The target is a substrate-binding protein of an ABC transporter from Spirochaetota, or possibly one domain of it.

Target sequence: MAVDKHINYFELEKACQKPGCPLCRIIRDRSWRYLDNMLFEHVSDRGFRALHRQAGGFCPEHSAKLVNFRDGLAVAILGRDILEDRIRHFKSRKPWRPRGTCPICLERKRIEQEYLSFLLEVGEERPDDRALIQWFTASEGLCAPHYGMLLELKKRPPRWLVQFQEDKFSRLMERVNRFIELSAYGRQQEFAALPEADKLVWKELARTLRGSGDAEKEE

The site is mostly helical. It includes the target's H6, I7 and F10, the basic residues K14, R30, R33 and R110, the acids E13, E41, E107 and E114, and nonpolar side chains such as F48, L51 and L106. The binder is a nanobody (VHH) of 120 residues.

Starting design: DVQLVESGGGLVQAGGSLRLSCAASGFTLGDYIMYWGRQAPGKGREWVSGIDSYDGDTAYASSVKGRFTISRDNAKNTLYLQMNNLKPEDTALYYCARFTEKFLKDETYWGQGTQVTVSS

The two are predicted to dock like this:
């Protein structure tokens, strides 16, 4: 095996057993674990500290997650770096324009690239890959943003994945069209007969188009 | 220091059972994803089973599903692999591992391994 990928099999199987895009779930779980359990190690890492300062801090999405961790010391240490730079910059009278990407966004991109590249190599010749295909095709599959990223990779995706994703999106379109049609005047009884998931398909559509994004009130 | 020490390997006849243990020290097992791997002579490393020790979610390689069971005891800081209906192709060095995410890379800490030999 050119690269040891057994963690990828584990995390995908776990994520595919739960609602939503499996990659969005992996990213959220990795980001939460990264921030919650390892924050003290990162404040001592000079490479991390430098990238954090260069970015001007975490992006708004990841900054919001920090308020939920209650690690006041780590927040203070990292924030002090940024405040020091801001105080010096205020004297310049120029717009604040940090030159980096949020370090947690960099981790997100690394994980996205790792898992999307991993999926490109999943075929039908190995038993574990065949099992993965079964789990993945029983899931909600990739959201539109992650499927778009997959298609932008230079290697062609395997046929099983393209066929599955296109079928999933086509079926979602059909369910959305039926929801819209049955919401018209005079069709209340047909609407009431829809499965509960189809009555709420507009939430699934929004989630599919947006990806994981923020931790808003979906559910 | 992170240390993983496997035990419980040995020689067993086909159809038999063994229980492997992995004693963890230097970290709290319940905070991590743990797994078992194996390496047969002349072959690459093969994934066997994993567990998220926090919530107990598990996954298995297709070759062992239904025969092997991964578990943990967070109070004893120990990972287990119950292996039933053993086959000659299960002969390998078995090692436990801890998955760790560092900044911009993943790291895996491996044990030294314990030998399992299945005779026909």
């Amino acid at each position: 095996m050119a690269v040891d990928k057994h963690i990828n099999y584990f995390e995908l199987e776990k994520a595919c057993q739960k609602p939503g895009c499996p990659l969005c779930r992996i990213i959220r779980d990795r980001s939460w674990r990264y921030l919650d359990n390892m924050l003290f190690e990162h404040v001592s890492d000079r490479g991390f500290r430098a990238l954090h300062r260069q970015a001007g801090g975490f992006c708004p999405e990841h900054s919001a997650k920090l308020v939920n961790f209650r690690d006041g010391l780590a927040v203070a240490i990292l924030g002090r770096d940024i405040l020091e730079d801001r105080i010096r910059h205020f004297k310049s009278r120029k717009p604040w324009r940090p030159r980096g990407t949020c370090p947690i966004c960099l981790e997100r991109k690394r994980i996205e690239q790792e898992y999307l590249s991993f999926l490109l190599e999943v075929g039908e010749e190995r038993p574990d890959d065949r099992a993965l295909i079964q789990w993945f095709t029983a899931s909600e599959g990739l959201c539109a943003p992650h499927y778009g990223m997959l298609l932008e990779l230079k290697k062609r995706p395997p046929r099983w994945l393209v066929q599955f994703q296109e079928d999933k999106f086509s079926r979602l379109m059909e369910r959305v069209n039926r929801f819209i049609e049955l919401s018209a005047y005079g069709r209340q009884q047909e609407f009431a007969a829809l499965p509960e998931a189809d009555k709420l398909v507009w939430k699934e559509l929004a989630r599919t188009l947006r990806g994981s994004g923020d931790a808003e009130k979906e559910e | 220091d992170v240390q993983l020490v496997e035990s419980g390997g040995g020689l067993v006849q086909a159809g038999g059972s063994l229980r492997l243990s992995c004693a963890a020290s230097g970290f709290t097992l319940g905070d991590y994803i743990m797994y078992w791997g194996r390496q047969a002579p002349g072959k690459g490393r093969e994934w066997v089973s994993g567990i998220d020790s926090y919530d107990g979610d598990t996954a298995y390689a297709s070759s062992v599903k239904g025969r092997f069971t991964i578990s943990r005891d967070n109070a004893k800081n120990t990972l287990y692999l119950q292996m039933n209906n053993l086959k000659p192709e299960d002969t390998a060095l078995y090692y436990c591992a801890r998955f760790t995410e560092k900044f911009l890379k993943d790291e895996t800490y491996w044990g030294q391994g314990t030998q399992v030999t299945v005779s026909s």

Residues are numbered sequentially along each chain, not by an antibody scheme. All structures and binding outcomes here are computed, and none is measured.

## Variant 1: E101D

In the binder's CDR3, E101 forms salt bridges with target R30 and R110, rests against Y34 and lies near the like-charged E107. Is E101D expected to be affinity-enhancing or affinity-reducing?

Result: Expected to be enhancing, and E101D is carried forward. D101 keeps both bridges and packs against target R30 instead of Y34, while binder Y95 gains a hydrogen bond to target H6. The shorter acid may fit better beside the arginines.

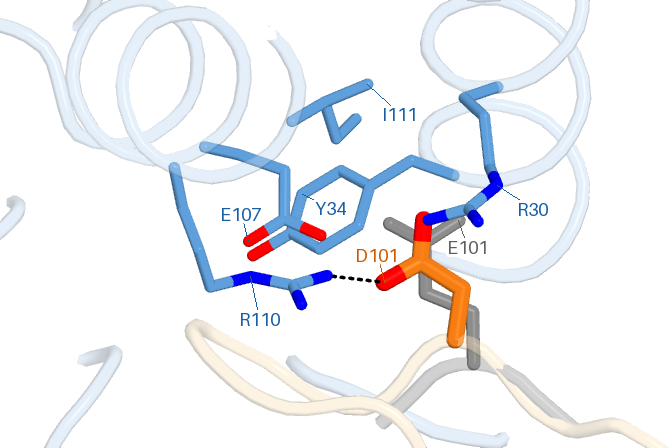
E101D, with the old side chain in gray, the new one in orange, and target R30, Y34, E107 and R110 in blue. Dashes in these pictures mark polar contacts in a single prediction; the discussion ignores those that don't recur across predictions.

## Variant 2: D101W and K102Y

Binder D101 pairs with target R30 and R110, while its neighbor K102 only grazes target E41, H42, E107 and R110. What is the predicted effect of D101W with K102Y on affinity?

Result: Predicted affinity decreases, so neither is kept. W101 lies against target R30 and R33, and Y102 meets target H42 and hydrogen-bonds to D45. These contacts may not repay the lost salt bridges, though either mutation could be responsible.

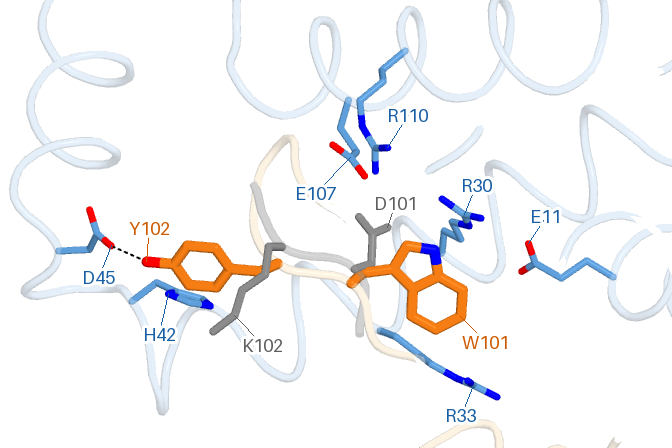
D101W and K102Y, with target R30, R33, H42, D45 and R110.

## Variant 3: I33R and F99L

The binder's I33, in CDR1, contacts target I7, F10 and R33, and its F99, in CDR3, contacts target I7 and R30. What is the modelled effect of I33R with F99L on binding, in brief?

Result: Strongly negative, and both are discarded. No reliable complex is predicted. Plausibly, arginine is ill suited to a nonpolar patch beside target R33, and leucine covers less surface than the ring.

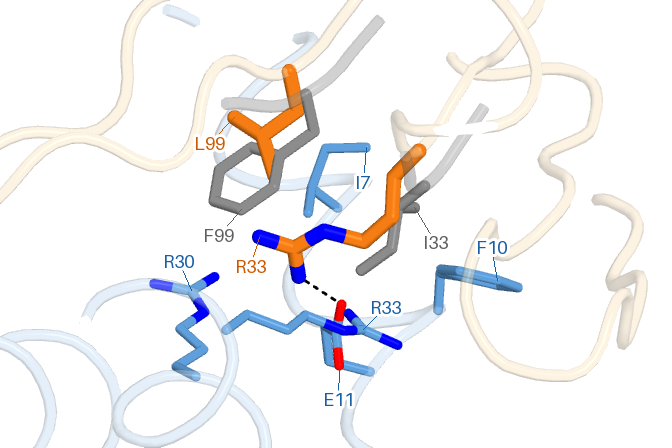
I33R and F99L, with target I7, F10, R30 and R33.

## Variant 4: D55E and F99R

Binder D55, in CDR2, forms salt bridges with target K14 and K18, and binder F99 sits against target I7 and R30. Is D55E with F99R predicted to be deleterious to binding?

Result: Yes, severely, and the pair is dropped. The binder cannot be placed with confidence. A positive charge facing target R30 is a likely cause, but D55E may contribute.

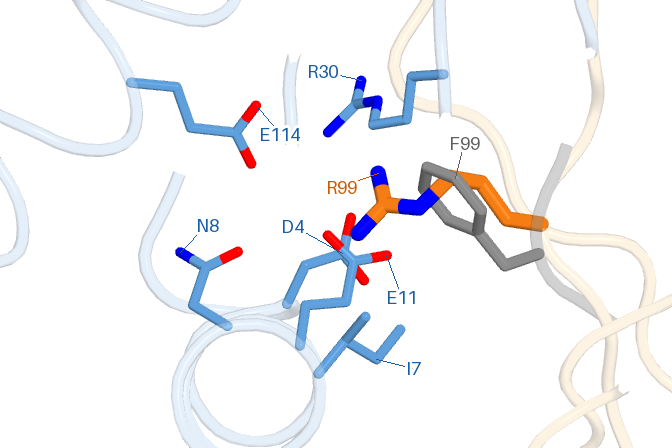
F99R, with target D4, I7, E11 and R30.

## Variant 5: D52Y and F99V

In the binder's CDR2, D52 touches target F10 and pairs with K14 and R33. Binder F99 covers target I7 and R30. How are D52Y and F99V predicted to alter the interaction?

Result: The modelled interaction is greatly diminished, and neither is retained. There is no trustworthy pose to inspect. Removing an acid from between two basic residues could be costly, as could shrinking the ring to valine.

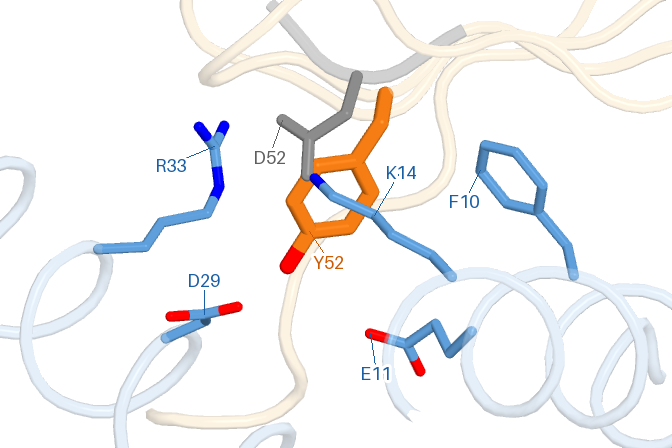
D52Y, with target F10, K14 and R33.

## Variant 6: D106Y

Binder D106, in CDR3, forms salt bridges with target R30 and R110, close to the acidic E114. Is D106Y expected to enhance or reduce affinity?

Result: Expected to reduce it, so D106 stays. The tyrosine packs against and hydrogen-bonds to all three target residues, yet a negative charge seems to suit this arginine-rich area better.

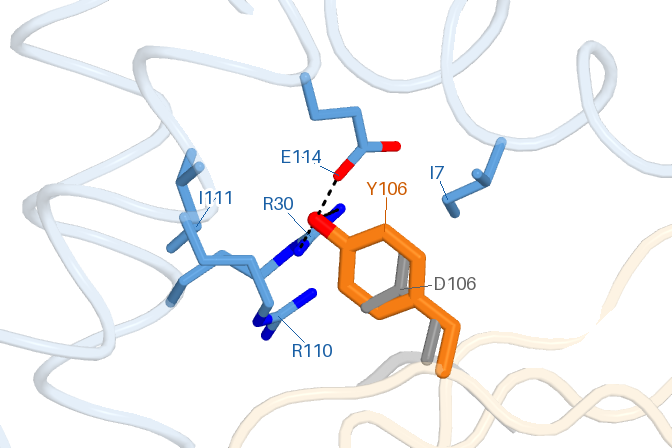
D106Y, with target R30, R110 and E114.

## Variant 7: Y35K

Binder Y35, in CDR1, hydrogen-bonds to target D4 and leans on H6. Evaluate the predicted effect of Y35K on affinity.

Result: Predicted affinity decreases sharply, and variant 1 remains the best design so far. No dependable pose emerges. Lysine may be hard to bury near target I7, even with D4 nearby.

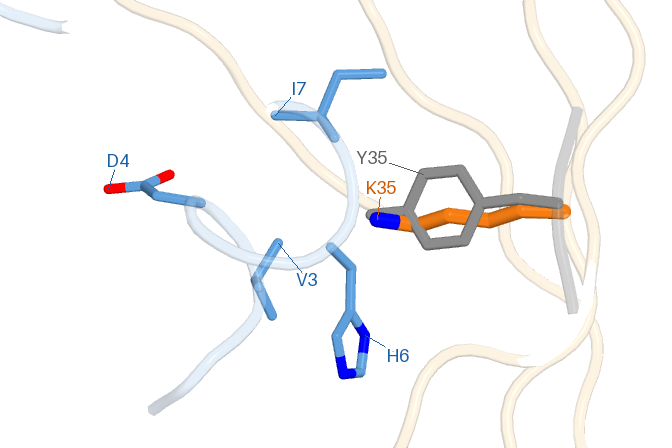
Y35K, with target D4, H6 and I7.

## Variant 8: Y35H and D52E

Binder Y35 contacts target D4 and H6, while binder D52 touches target F10 and bridges K14 and R33. What is the modelled effect of Y35H with D52E on binding?

Result: Positive, and both are carried forward. H35 gives up the hydrogen bond but nestles against target H6, I7 and F10. E52 keeps both salt bridges, although binder D55 loses its own. The smaller ring may fit more snugly, or the longer acid may reach its partners more easily; their effects cannot be separated.

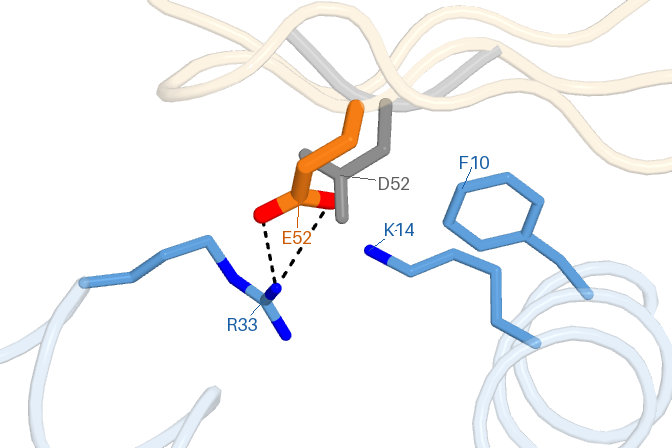
D52E, with target F10, K14 and R33.

## Variant 9: F99W and K105R

In the binder's CDR3, F99 lies against target I7 and R30, and K105 just brushes target R110. Is F99W with K105R predicted to be deleterious to binding?

Result: No; it is predicted to be advantageous, and this becomes the best design so far. W99 extends the packing to target R33, while R105 stays peripheral. Binder D101 loses its bridge to target R30, and binder D106 loses both of its bridges. The broader ring may outweigh those losses, though K105R could also help.

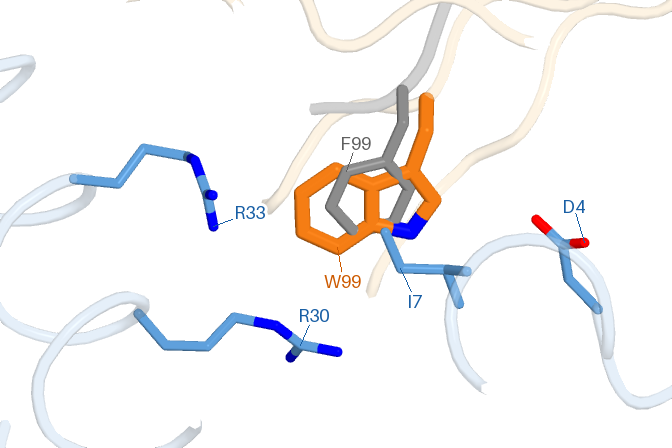
F99W, with target I7, R30 and R33.

## Variant 10: H35L and D57Y

Binder H35 touches target H6, I7 and F10, and binder D57, in CDR2, rests on target K14. State how H35L and D57Y alter the modelled interaction.

Result: They leave it about the same and are not adopted. L35 retains only the contact with target F10, while Y57 stays on target K14 and adds a hydrogen bond to E13. Losses and gains may cancel.

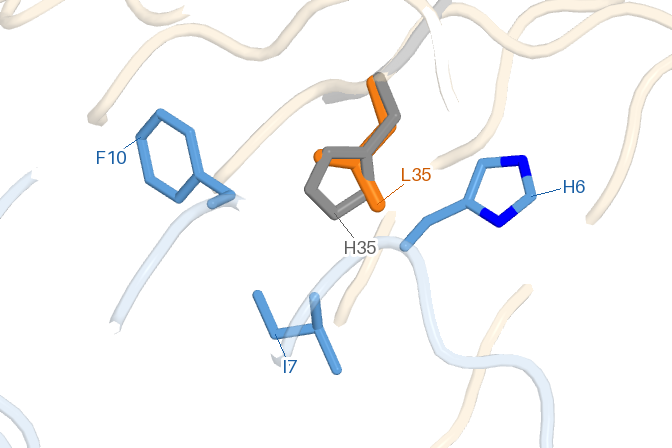
H35L, with target H6, I7 and F10.

## Variant 11: I33V and R105E

Binder I33 packs against target I7, F10 and R33, whereas binder R105 scarcely reaches target E107 and R110. Is I33V with R105E expected to be affinity-enhancing or affinity-reducing?

Result: Expected to be strongly reducing, so both are rejected. V33 reaches only target F10, binder H35 loses target I7, and E105 makes little contact. Poorer packing is a plausible cause, as is an added acid near target E107.

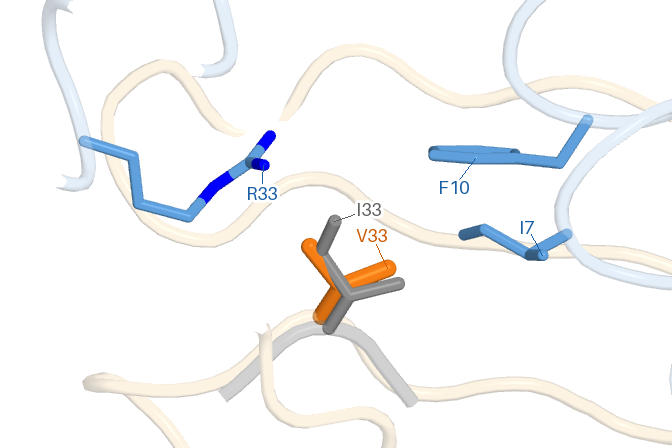
I33V, with target I7, F10 and R33.

## Variant 12: A59Y

Binder A59, in CDR2, sits against target F10, E13 and K14. Evaluate the effect of A59Y on predicted affinity.

Result: Predicted affinity falls steeply, and A59 stays. No convincing complex is found. The methyl group probably occupies a space too tight for a tyrosine ring.

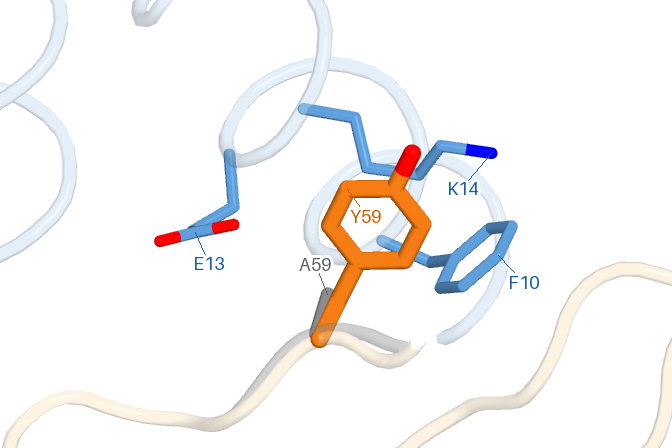
A59Y laid onto the earlier design's pose, with target F10, E13 and K14.

## Variant 13: Y54F and D101F

Binder Y54, in CDR2, leans on target W32, and binder D101 pairs with target R110 near E107. What is the computed effect of Y54F with D101F on binding, in brief?

Result: Strongly negative, and neither is kept. F54 still meets target W32, while F101 trades the salt bridge for contact with target I7, R30 and R33. Binder I33 and W99 each lose some packing, suggesting that a ring at 101 crowds them, though Y54F is not tested alone.

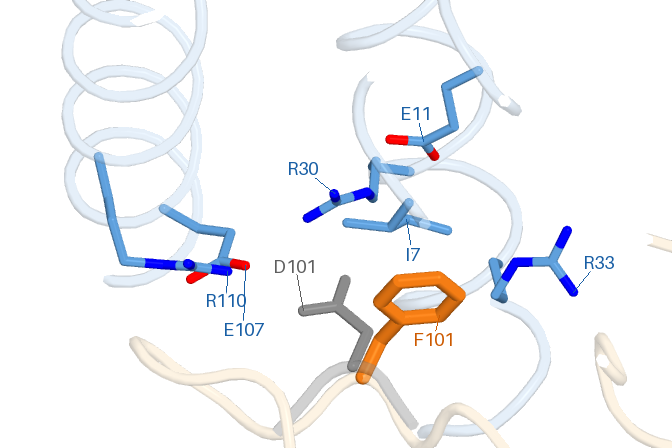
D101F, with target I7, R30, R33 and R110.

## Variant 14: W99Y and R105E

Binder W99 spans target I7, R30 and R33, and binder R105 skims target E107 and R110. Is W99Y with R105E expected to be deleterious to binding?

Result: Yes, highly, and the pair is dropped. Y99 keeps target I7 and hydrogen-bonds to R30 but no longer packs against either arginine. Binder D101 switches from target R110 to R33. Lost ring surface may matter, but so may the charge reversal at 105, which variant 11 shares.

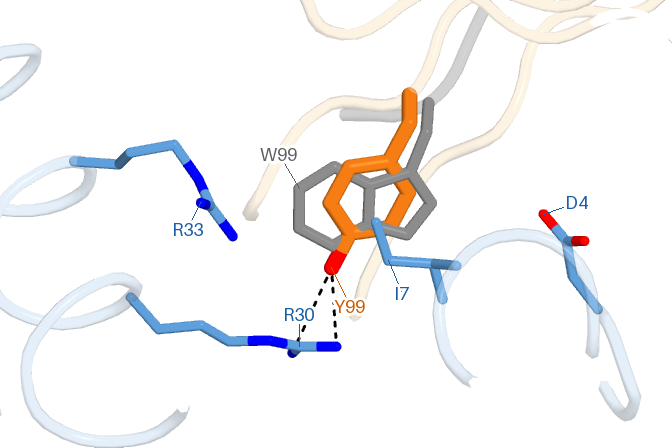
W99Y, with target I7, R30 and R33.

## Variant 15: I51L and D106L

Binder I51, in CDR2, hardly contacts target F10. Binder D106, now without salt bridges, lies near target E114. How do I51L and D106L alter the predicted interaction?

Result: It is greatly diminished, and both are set aside. L51 remains marginal. L106 reaches target I7 while binder I33 loses it, and binder Y95 loses its hydrogen bond to target H6. As in variant 6, removing an acid near the target's arginines may hurt, though I51L could also disturb its own loop.

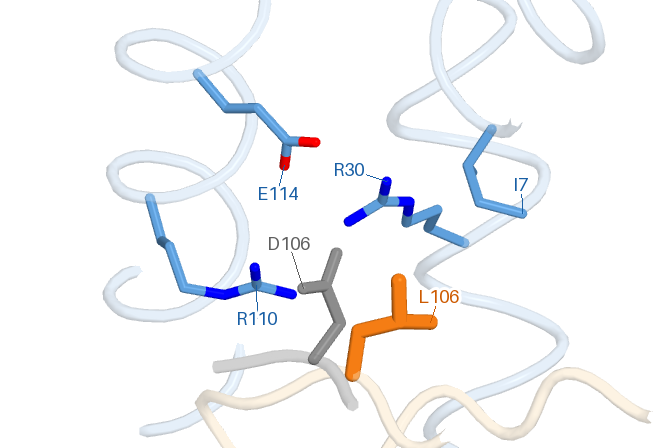
D106L, with target I7, R30, R110 and E114.

## Variant 16: S53P and Y54E

In the binder's CDR2, S53 lightly touches target R33, and Y54 rests on target W32. Is S53P with Y54E expected to enhance or reduce affinity?

Result: Expected to reduce it, so neither is kept. Neither new residue holds a consistent contact with the target, and binder W99 loses target R33. The missing aromatic contact, or proline's constraint on the loop, may explain the decline.

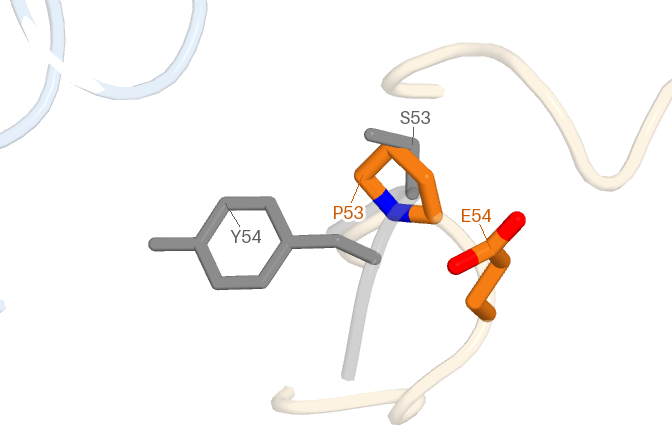
S53P and Y54E, with the old binder laid onto the new pose and no target residue close enough to be drawn.

## What the predictions favor

The best design overall is variant 9, which carries Y35H, D52E, F99W, E101D and K105R. Its interface is modelled with confidence, and it is predicted to bind far better than the starting design.

Final design: DVQLVESGGGLVQAGGSLRLSCAASGFTLGDYIMHWGRQAPGKGREWVSGIESYDGDTAYASSVKGRFTISRDNAKNTLYLQMNNLKPEDTALYYCARWTDKFLRDETYWGQGTQVTVSS

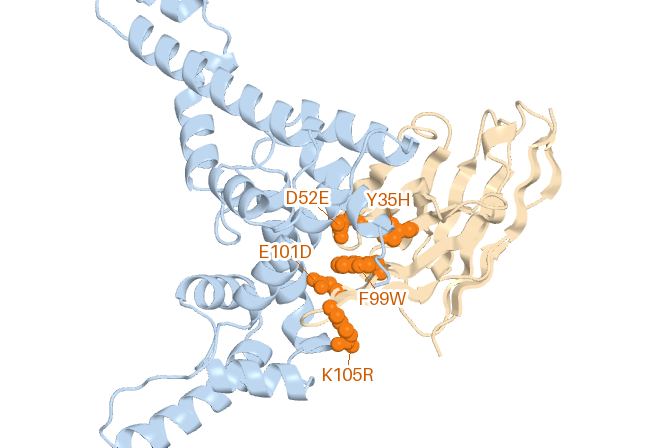
The final complex, with the target in pale blue, the binder in pale orange and the side chains that differ from the start as orange spheres.

Around target H6, I7 and F10, the predictions favor close packing by the binder: isoleucine at 33, histidine at 35 (leucine is tolerated alongside D57Y) and a small alanine at 59. At binder position 99 they favor a broad aromatic ring across target I7, R30 and R33, with tryptophan in the best design. The binder's Y54 covers target W32. Its framework W47 and Y95 contact target H6, and its F103 and L104 cover the surface around target F48, L51 and L106, although these four positions are untested.

Facing the target's basic residues, the predictions favor acids: glutamate at 52 for target K14 and R33, aspartate over glutamate at 101 for target R110, and aspartate at 106. They disfavor positive charges at binder positions 33, 35 and 99, bulk at 59, aromatic or nonpolar replacements for those acids, and glutamate at 54 or 105. Many of these preferences rest on paired mutations, so the firmest are those tested alone: aspartate at 101, and avoiding lysine at 35 and tyrosine at 59 or 106.